Engineer: The target is the UPF0346 protein LAR_0745 from Limosilactobacillus reuteri subsp. reuteri: MRMSFYQFLMTQRNPNSADEVQQFANNAFFDTTFPKHSEDFDEISHYLEENADYLPSMTIFDEAWQRYIDAMN

The starting binder is a nanobody: QVQLQESGGGLVQPGSSLRLSCAASGFFLRFYILHWVRQAPGKGPEWVSSIDGNSGTTNYATSVKGRFSISRDNPSKTLYLQMNSLRPEDSAVYYCAAIRSGGLFGSGRSRTYRGQGTQVTVSS

A model of the two together, with the target as the first chain:
């Protein structure tokens, strides 16, 4: 069974972490409009570019995506 | 809806200043590299300046360096170009453009938005 990006991201939550991807996960938990079933990079990137005021930069998302891809292999 | 709209162009004399504005909607500026590009009649487009929406790092074409200053205001989603010491060769339609910064997985899939342009005419 394939894990969505949001499902993967929620496994990264750690409220005591300085890691930028884990902080992204912490904030995304409260984002009720996140596309939680998506496995599509472009769909999620578009969403974040337009909606994710909590995200400092897209490089953090790009790194989170790399971790997701690595975890799925 | 994602939109870019330029304003502030006009007809001015050589040596004058103009300030162009570009209003963005539908995205956060910090996720983009923001550009001014100009196109004079009968010529191809010419890159003028850029600013990283996140870091604020600026770059300028040699032809405008020292005379033009790019800036942005992320809360108001506005990009600016301050043009000083204008010359007749600066006459062109000026466009703002936004290109997603980064792209670990985006080989040539850079999302680009461009406005309709604003005319700047510098004549004696």
């Amino acid at each position: 069974m394939r894990m969505s990006f949001y499902q993967f991201l929620m496994t990264q939550r750690n409220p005591n972490s300085a890691d930028e991807v884990q902080q992204f996960a912490n904030n995304a938990f409260f984002d009720t409009t996140f596309p939680k079933h998506s496995e599509d990079f472009d769909e999620i990137s578009h969403y974040l570019e337009e909606n994710a005021d909590y995200l400092p930069s897209m490089t953090i998302f790009d790194e989170a995506w790399q971790r997701y891809i690595d975890a799925m292999n | 809806q994602v939109q870019l709209q330029e304003s502030g162009g006009g007809l001015v004399q050589p040596g004058s200043s103009l300030r162009l504005s570009c209003a963005a909607s539908g995205f956060f500026l910090r996720f983009y590299i923001l550009h001014w590009v100009r196109q004079a009649p009968g010529k191809g487009p010419e890159w003028v300046s850029s600013i990283d929406g996140n870091s604020g790092t600026t770059n300028y074409a040699t032809s405008v360096k020292g005379r033009f200053s790019i800036s942005r205001d992320n809360p108001s989603k506005t990009l600016y170009l301050q043009m000083n010491s204008l010359r007749p060769e600066d006459s062109a339609v000026y466009y703002c453009a936004a290109i997603r910064s980064g792209g670990l997985f985006g080989s040539g899939r850079s999302r680009t938005y461009r406005g309709q342009g604003t005319q700047v005419t510098v004549s004696s």

Where do they meet?

Analyst: Numbering runs sequentially along each chain, with no antibody scheme. The target's site spans helices and the loop from Ala52 to Ser57, mixing acidic residues such as Asp42, Glu49, Glu50, Asp53 and Asp62 with hydrophobic ones such as Phe41, Met58 and Trp65. The binder's CDR1 covers the loop and its flanks, while CDR3 lies against the helices. Every structure and outcome here is predicted rather than measured.

Engineer: The binder's Asn54, in CDR2, only grazes the target's Pro56 and Ser57. Does N54R cost us anything in binding?

Analyst: Yes, predicted binding drops, so Asn54 stays. The mutant has no reliable pose to explain why, though arginine may be too bulky beside the target's loop.

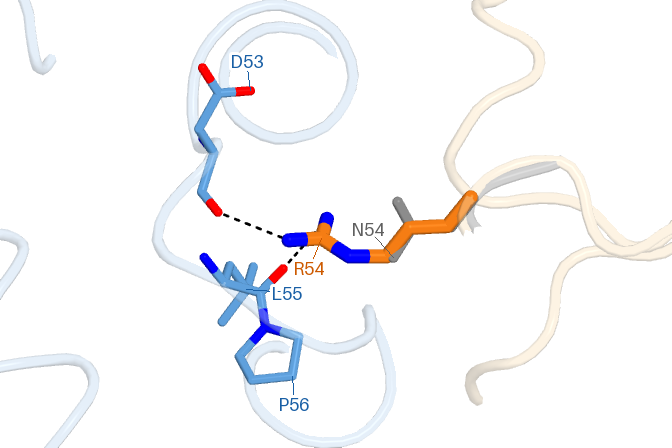
N54R near the target's Asp53, Leu55 and Pro56, with the old binder laid onto the new pose, the old side chain gray, the new one orange and target residues blue. The close-ups each come from a single predicted structure, whose polar contacts are dashed; the description keeps to bonds found in a majority of the models.

Engineer: In CDR3, Arg111 rests on and hydrogen-bonds to the target's His46, and forms a salt bridge with Glu49. Would R111T hurt how the binder sticks?

Analyst: No, it is predicted to have little effect. The mutant's placement is uncertain, so I can't say how a short, neutral threonine manages there. We keep Arg111.

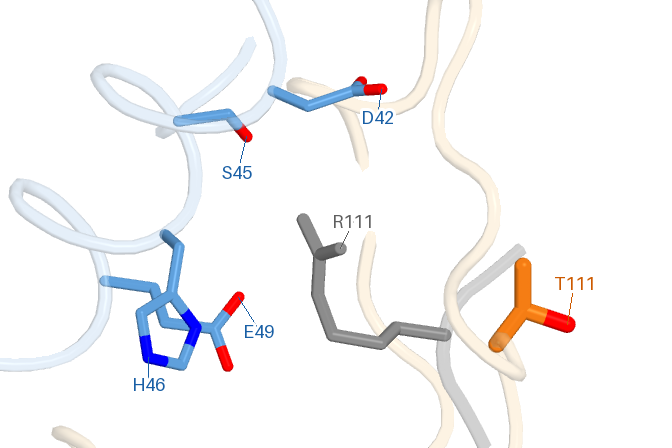
R111T with the target's Asp42, Ser45, His46 and Glu49.

Engineer: Arg100, also in CDR3, bridges the target's Glu49 and Asp62, hydrogen-bonds to Ser45 and lies against Met58. Could R100K give a tighter hold?

Analyst: No, a looser hold is expected, with no dependable pose. Lysine keeps the charge but probably cannot reach several partners as arginine's broad guanidinium group does. Arg100 stays.

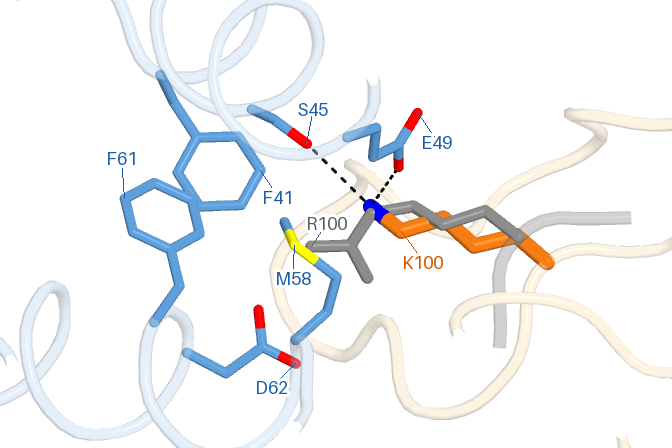
R100K among the target's Ser45, Glu49, Met58 and Asp62.

Engineer: Gly106 in CDR3 makes no consistent contact. How does G106M alter the way the binder recognises the target?

Analyst: Predicted recognition improves, and G106M enters the working design. Met106 settles against the target's Phe41, while the binder's Leu104 leaves the target's Asp62. Covering an aromatic ring with a flexible hydrophobic side chain is plausibly the better contact.

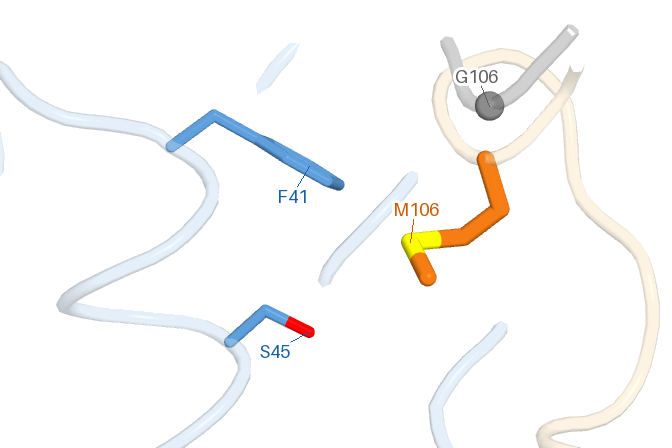
G106M beside the target's Phe41 and Ser45.

Engineer: Next door, the binder's Phe105 sits against the target's Phe41, Trp65, Gln66 and Ile69. Describe how the F105I mutant binds compared with the working design.

Analyst: It is predicted to bind more weakly, so Phe105 stays. No clear pose emerges. Isoleucine is still hydrophobic, but its branching near the backbone may fit this part of CDR3 poorly.

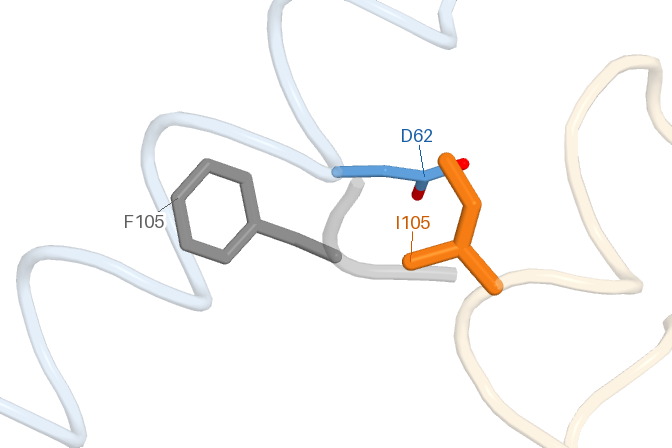
F105I near the target's Asp62, with the old binder laid onto the new pose.

Engineer: Phe28 in CDR1 lies along the target's Glu50, Asn51, Ala52 and Asp53, and its backbone hydrogen-bonds to that of Glu49. What does F28K do to the interaction?

Analyst: It loosens the modelled interaction greatly and leaves no trustworthy pose. Despite the nearby acids, lysine's charge apparently cannot replace a flat ring's packing. We keep Phe28.

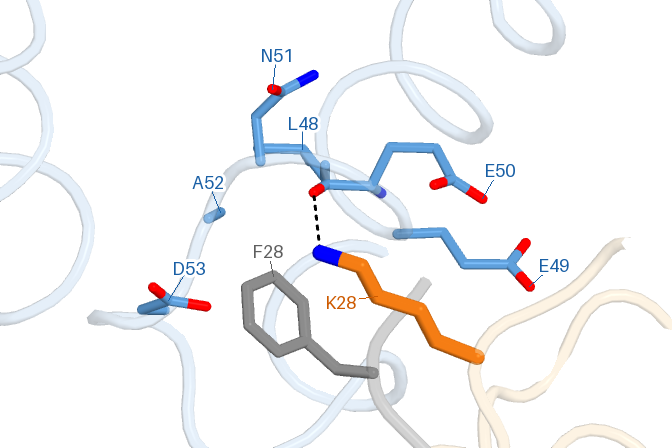
F28K along the target's Leu48 to Asp53.

Engineer: Tyr32 in CDR1 touches the target's Glu49 and hydrogen-bonds to it. Does Y32F cost us any binding?

Analyst: No, it brings a large predicted gain and joins the working design. Phe32 still leans on Glu49, without the hydrogen bond. Perhaps the hydroxyl was costly to bury or crowded an acid already served by the binder's arginines, but the contacts alone don't explain the gain.

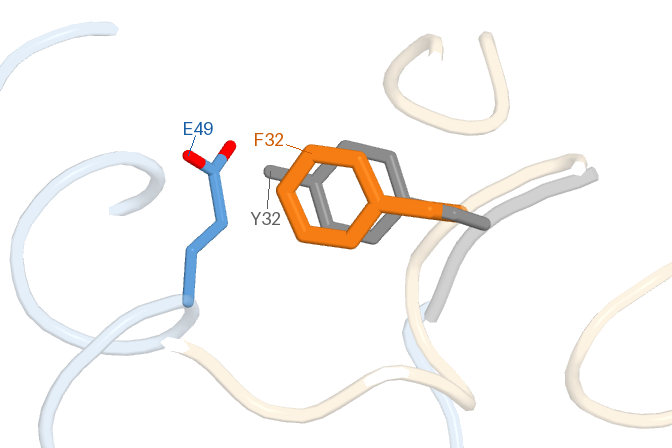
Y32F against the target's Glu49.

Engineer: Gly26 in CDR1 just brushes the target's Glu50. Could G26K tighten the hold?

Analyst: Yes, the computed hold is slightly tighter, and we carry G26K forward. Lys26 lies against Glu50, where its positive charge may help, although no salt bridge appears between them. The binder's Arg100 also regains its bridge to the target's Asp62, and the binder's Arg111 adds a hydrogen bond to the target's Asp42 backbone.

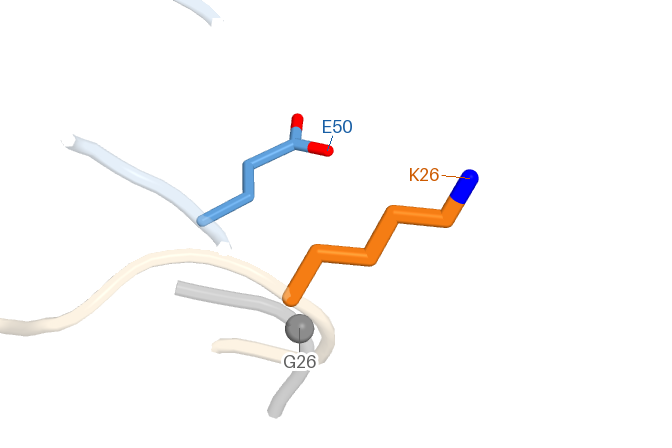
G26K beside the target's Glu50.

Engineer: Phe31 in CDR1 nestles among the target's Glu49, Leu55, Ser57 and Met58. How does F31Y alter recognition?

Analyst: Recognition worsens sharply in the prediction, so Phe31 stays. Tyr31 keeps that packing and adds hydrogen bonds to the target's backbone at Ala52 and Leu55. However, the binder's Arg30 loses its own bond to Ala52 and its packing against the target's Asp53, and the binder's Lys26 leaves the target's Glu50. The hydroxyl may compete with Arg30 for the loop.

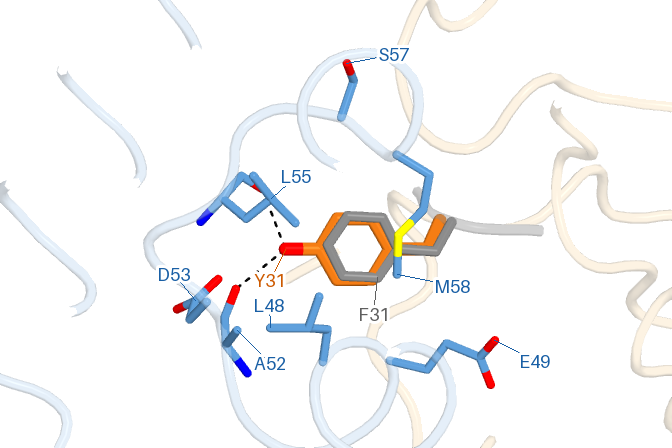
F31Y among the target's Glu49, Ala52, Leu55, Ser57 and Met58.

Engineer: The binder's Phe105 still covers the target's Phe41, Trp65, Gln66 and Ile69. How does the F105Q mutant compare with the working design?

Analyst: It is expected to bind about as well. Gln105 only skims Gln66, but the binder's Met106 picks up the target's Asp62, Trp65 and Gln66, which may compensate for the missing ring. With no gain, we keep Phe105.

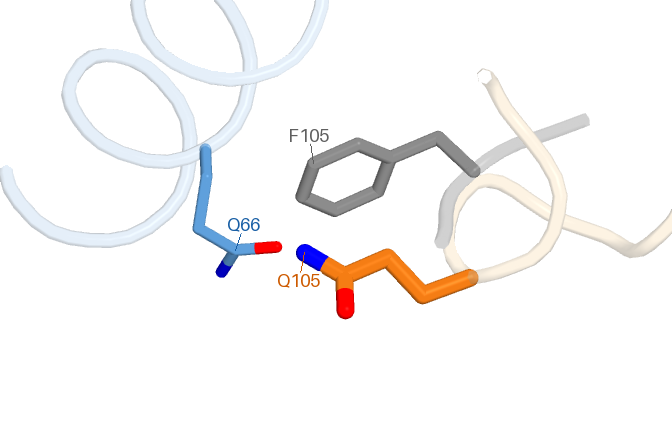
F105Q near the target's Gln66.

Engineer: Back to the binder's Phe28, lying along the target's Glu50 to Asp53. Say what F28Y does to the interaction.

Analyst: Nothing notable; the predicted interaction holds. Tyr28 keeps the backbone bond to the target's Glu49 and the packing against Glu50, Asn51 and Asp53, though not Ala52. The shared ring probably does the work. Phe28 remains.

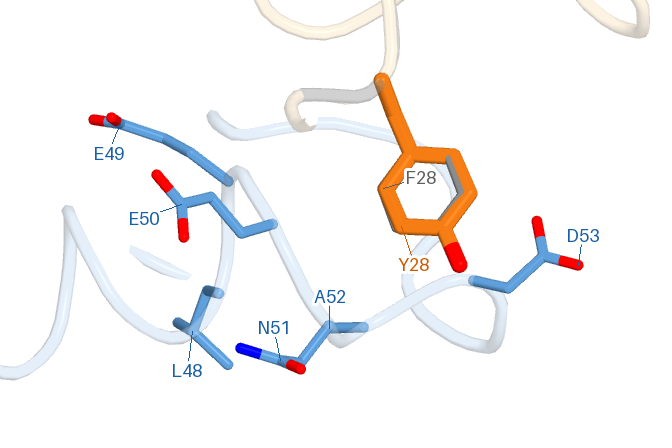
F28Y along the target's Leu48 to Asp53.

Engineer: The binder's Arg100 ties together the target's Ser45, Glu49, Met58 and Asp62. Does R100Y cost us anything?

Analyst: Yes, a great deal of predicted binding, so Arg100 stays. Tyr100 still contacts Glu49 and Met58, but both salt bridges and the Ser45 hydrogen bond disappear. In the binder, Arg111 shifts from the target's Asp42 to Ser45, Arg109 takes over Asp42, and Lys26 loses its contact. Together with the lysine mutant, this suggests the position needs both arginine's charge and its shape.

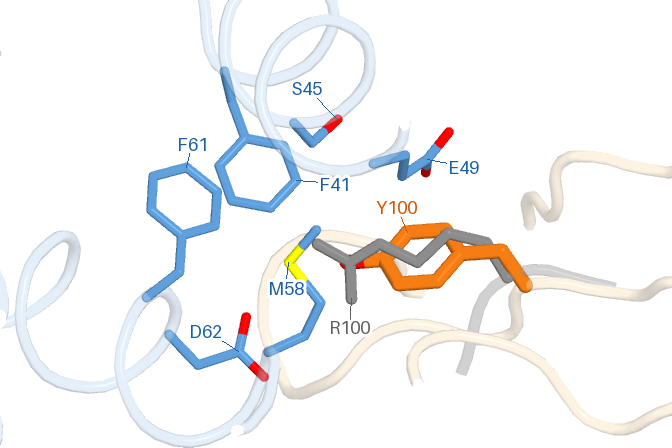
R100Y among the target's Ser45, Glu49, Met58 and Asp62.

Engineer: F28N puts a small amide where the binder's ring meets the target's Glu50 to Asp53. Could it give a tighter hold?

Analyst: No, the modelled hold is far looser, and we keep Phe28. Asn28 retains only the backbone bond to the target's Glu49. The binder's Arg30 also loses its salt bridge and packing with Asp53 and its bond to the target's Ala52, while the binder's Arg109 reaches the target's Phe41. The ring may therefore help position Arg30 too.

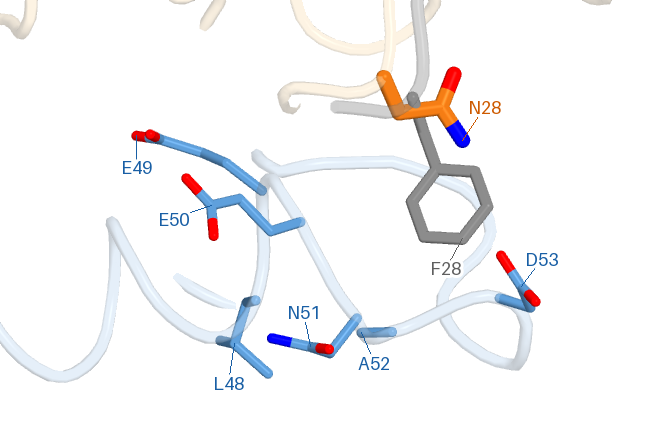
F28N along the target's Leu48 to Asp53.

Engineer: The binder's Arg111 now bridges the target's Asp42 and Glu49, bonds to the Asp42 backbone and rests on His46. How does R111Y change recognition?

Analyst: Predicted recognition becomes much worse, so Arg111 stays. Tyr111 finds no lasting contact, and the binder's Arg100 loses its bridge to Glu49. New contacts from the binder's Phe27, Arg109 and Tyr113 don't make up for it. Since threonine was tolerated, lost charge may not be the whole story: the ring may fit badly, or Arg111 may matter more in this later working design.

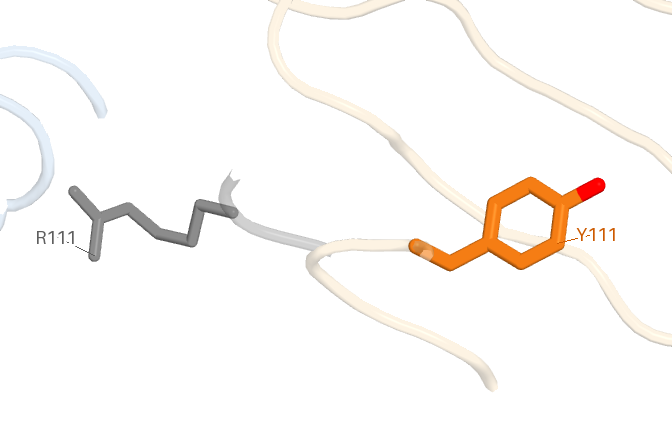
R111Y with the old binder laid onto the new pose and no target residue close enough to draw.

Engineer: The binder's Phe32 leans on the target's Glu49. Describe how the F32N mutant binds relative to the working design.

Analyst: Far more weakly, by prediction, and without a settled pose. Asparagine is smaller and polar, so it probably loses the ring's packing. Of the three residues seen here, nonpolar phenylalanine fares best, and it stays.

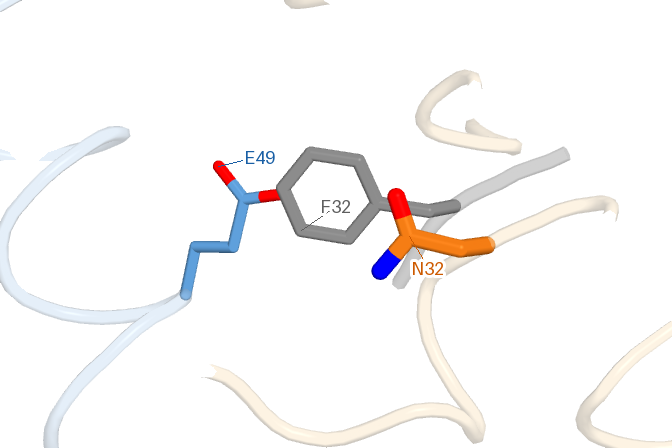
F32N beside the target's Glu49.

Engineer: The binder's Phe28 has the target's acidic Glu50 and Asp53 among its packing partners. What does F28R do to the interaction?

Analyst: It loosens the computed interaction severely, so Phe28 stays. Arg28 keeps the backbone bond to the target's Glu49, bonds to the Glu50 backbone and forms a salt bridge with Asp53. But the ring's packing is gone, and the binder's Arg30 loses its grip on Asp53. The new bridge seems merely to displace an existing one, and added contacts from the binder's Phe27, Arg109 and Arg111 don't offset the losses.

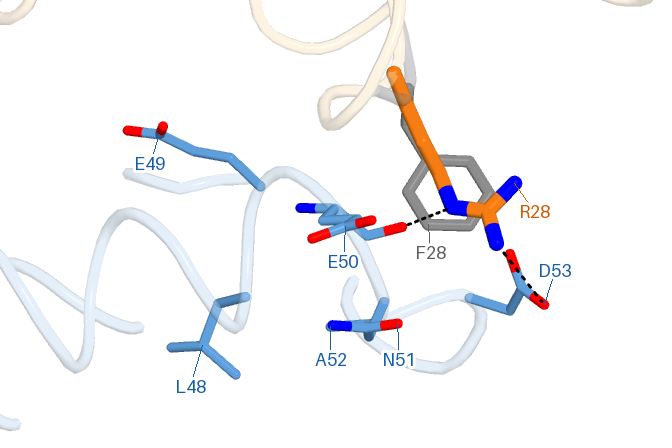
F28R along the target's Leu48 to Asp53.

Engineer: Which design comes out best overall?

Analyst: The one carrying G26K, Y32F and G106M, which is predicted to bind far better than the start, with a confidently modelled interface: QVQLQESGGGLVQPGSSLRLSCAASKFFLRFFILHWVRQAPGKGPEWVSSIDGNSGTTNYATSVKGRFSISRDNPSKTLYLQMNSLRPEDSAVYYCAAIRSGGLFMSGRSRTYRGQGTQVTVSS

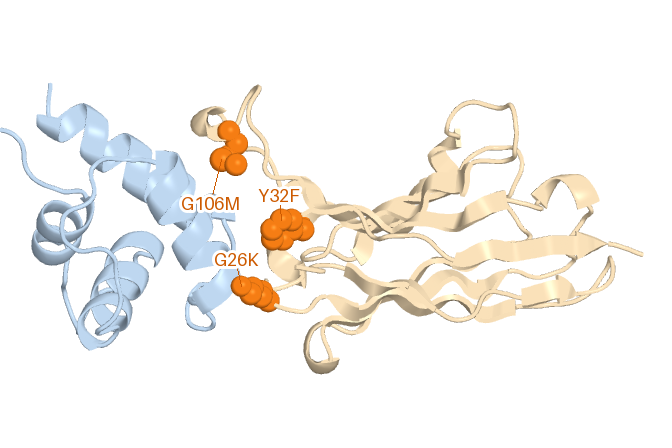
The whole final complex, with the target pale blue, the binder pale orange and the side chains from G26K, Y32F and G106M as orange spheres.

Engineer: So what does this target want from a binder?

Analyst: The predictions favor aromatic packing from CDR1 combined with arginines placed on the target's acids, centred on its Glu49. Binder position 28 wants a ring, either phenylalanine or tyrosine, while 31 and 32 prefer phenylalanine without the added hydroxyl. Position 100 wants arginine to span the target's Glu49 and Asp62. The binder's Arg30 clasps the target's loop, though no edit tests it directly, and arginine suits 111, where threonine was tolerated only as tested in the starting design. Methionine at binder position 106 helps, probably by covering the target's Phe41, and lysine at 26 adds a little. Position 105 accepts phenylalanine or glutamine.

On the binder, the predictions argue against lysine, arginine or asparagine at 28, asparagine at 32, arginine at 54, lysine or tyrosine at 100, isoleucine at 105 and tyrosine at 111. Although the site is acidic, they do not favor adding a positive charge or a hydrogen bond where it removes ring packing or takes a partner from the binder's Arg30.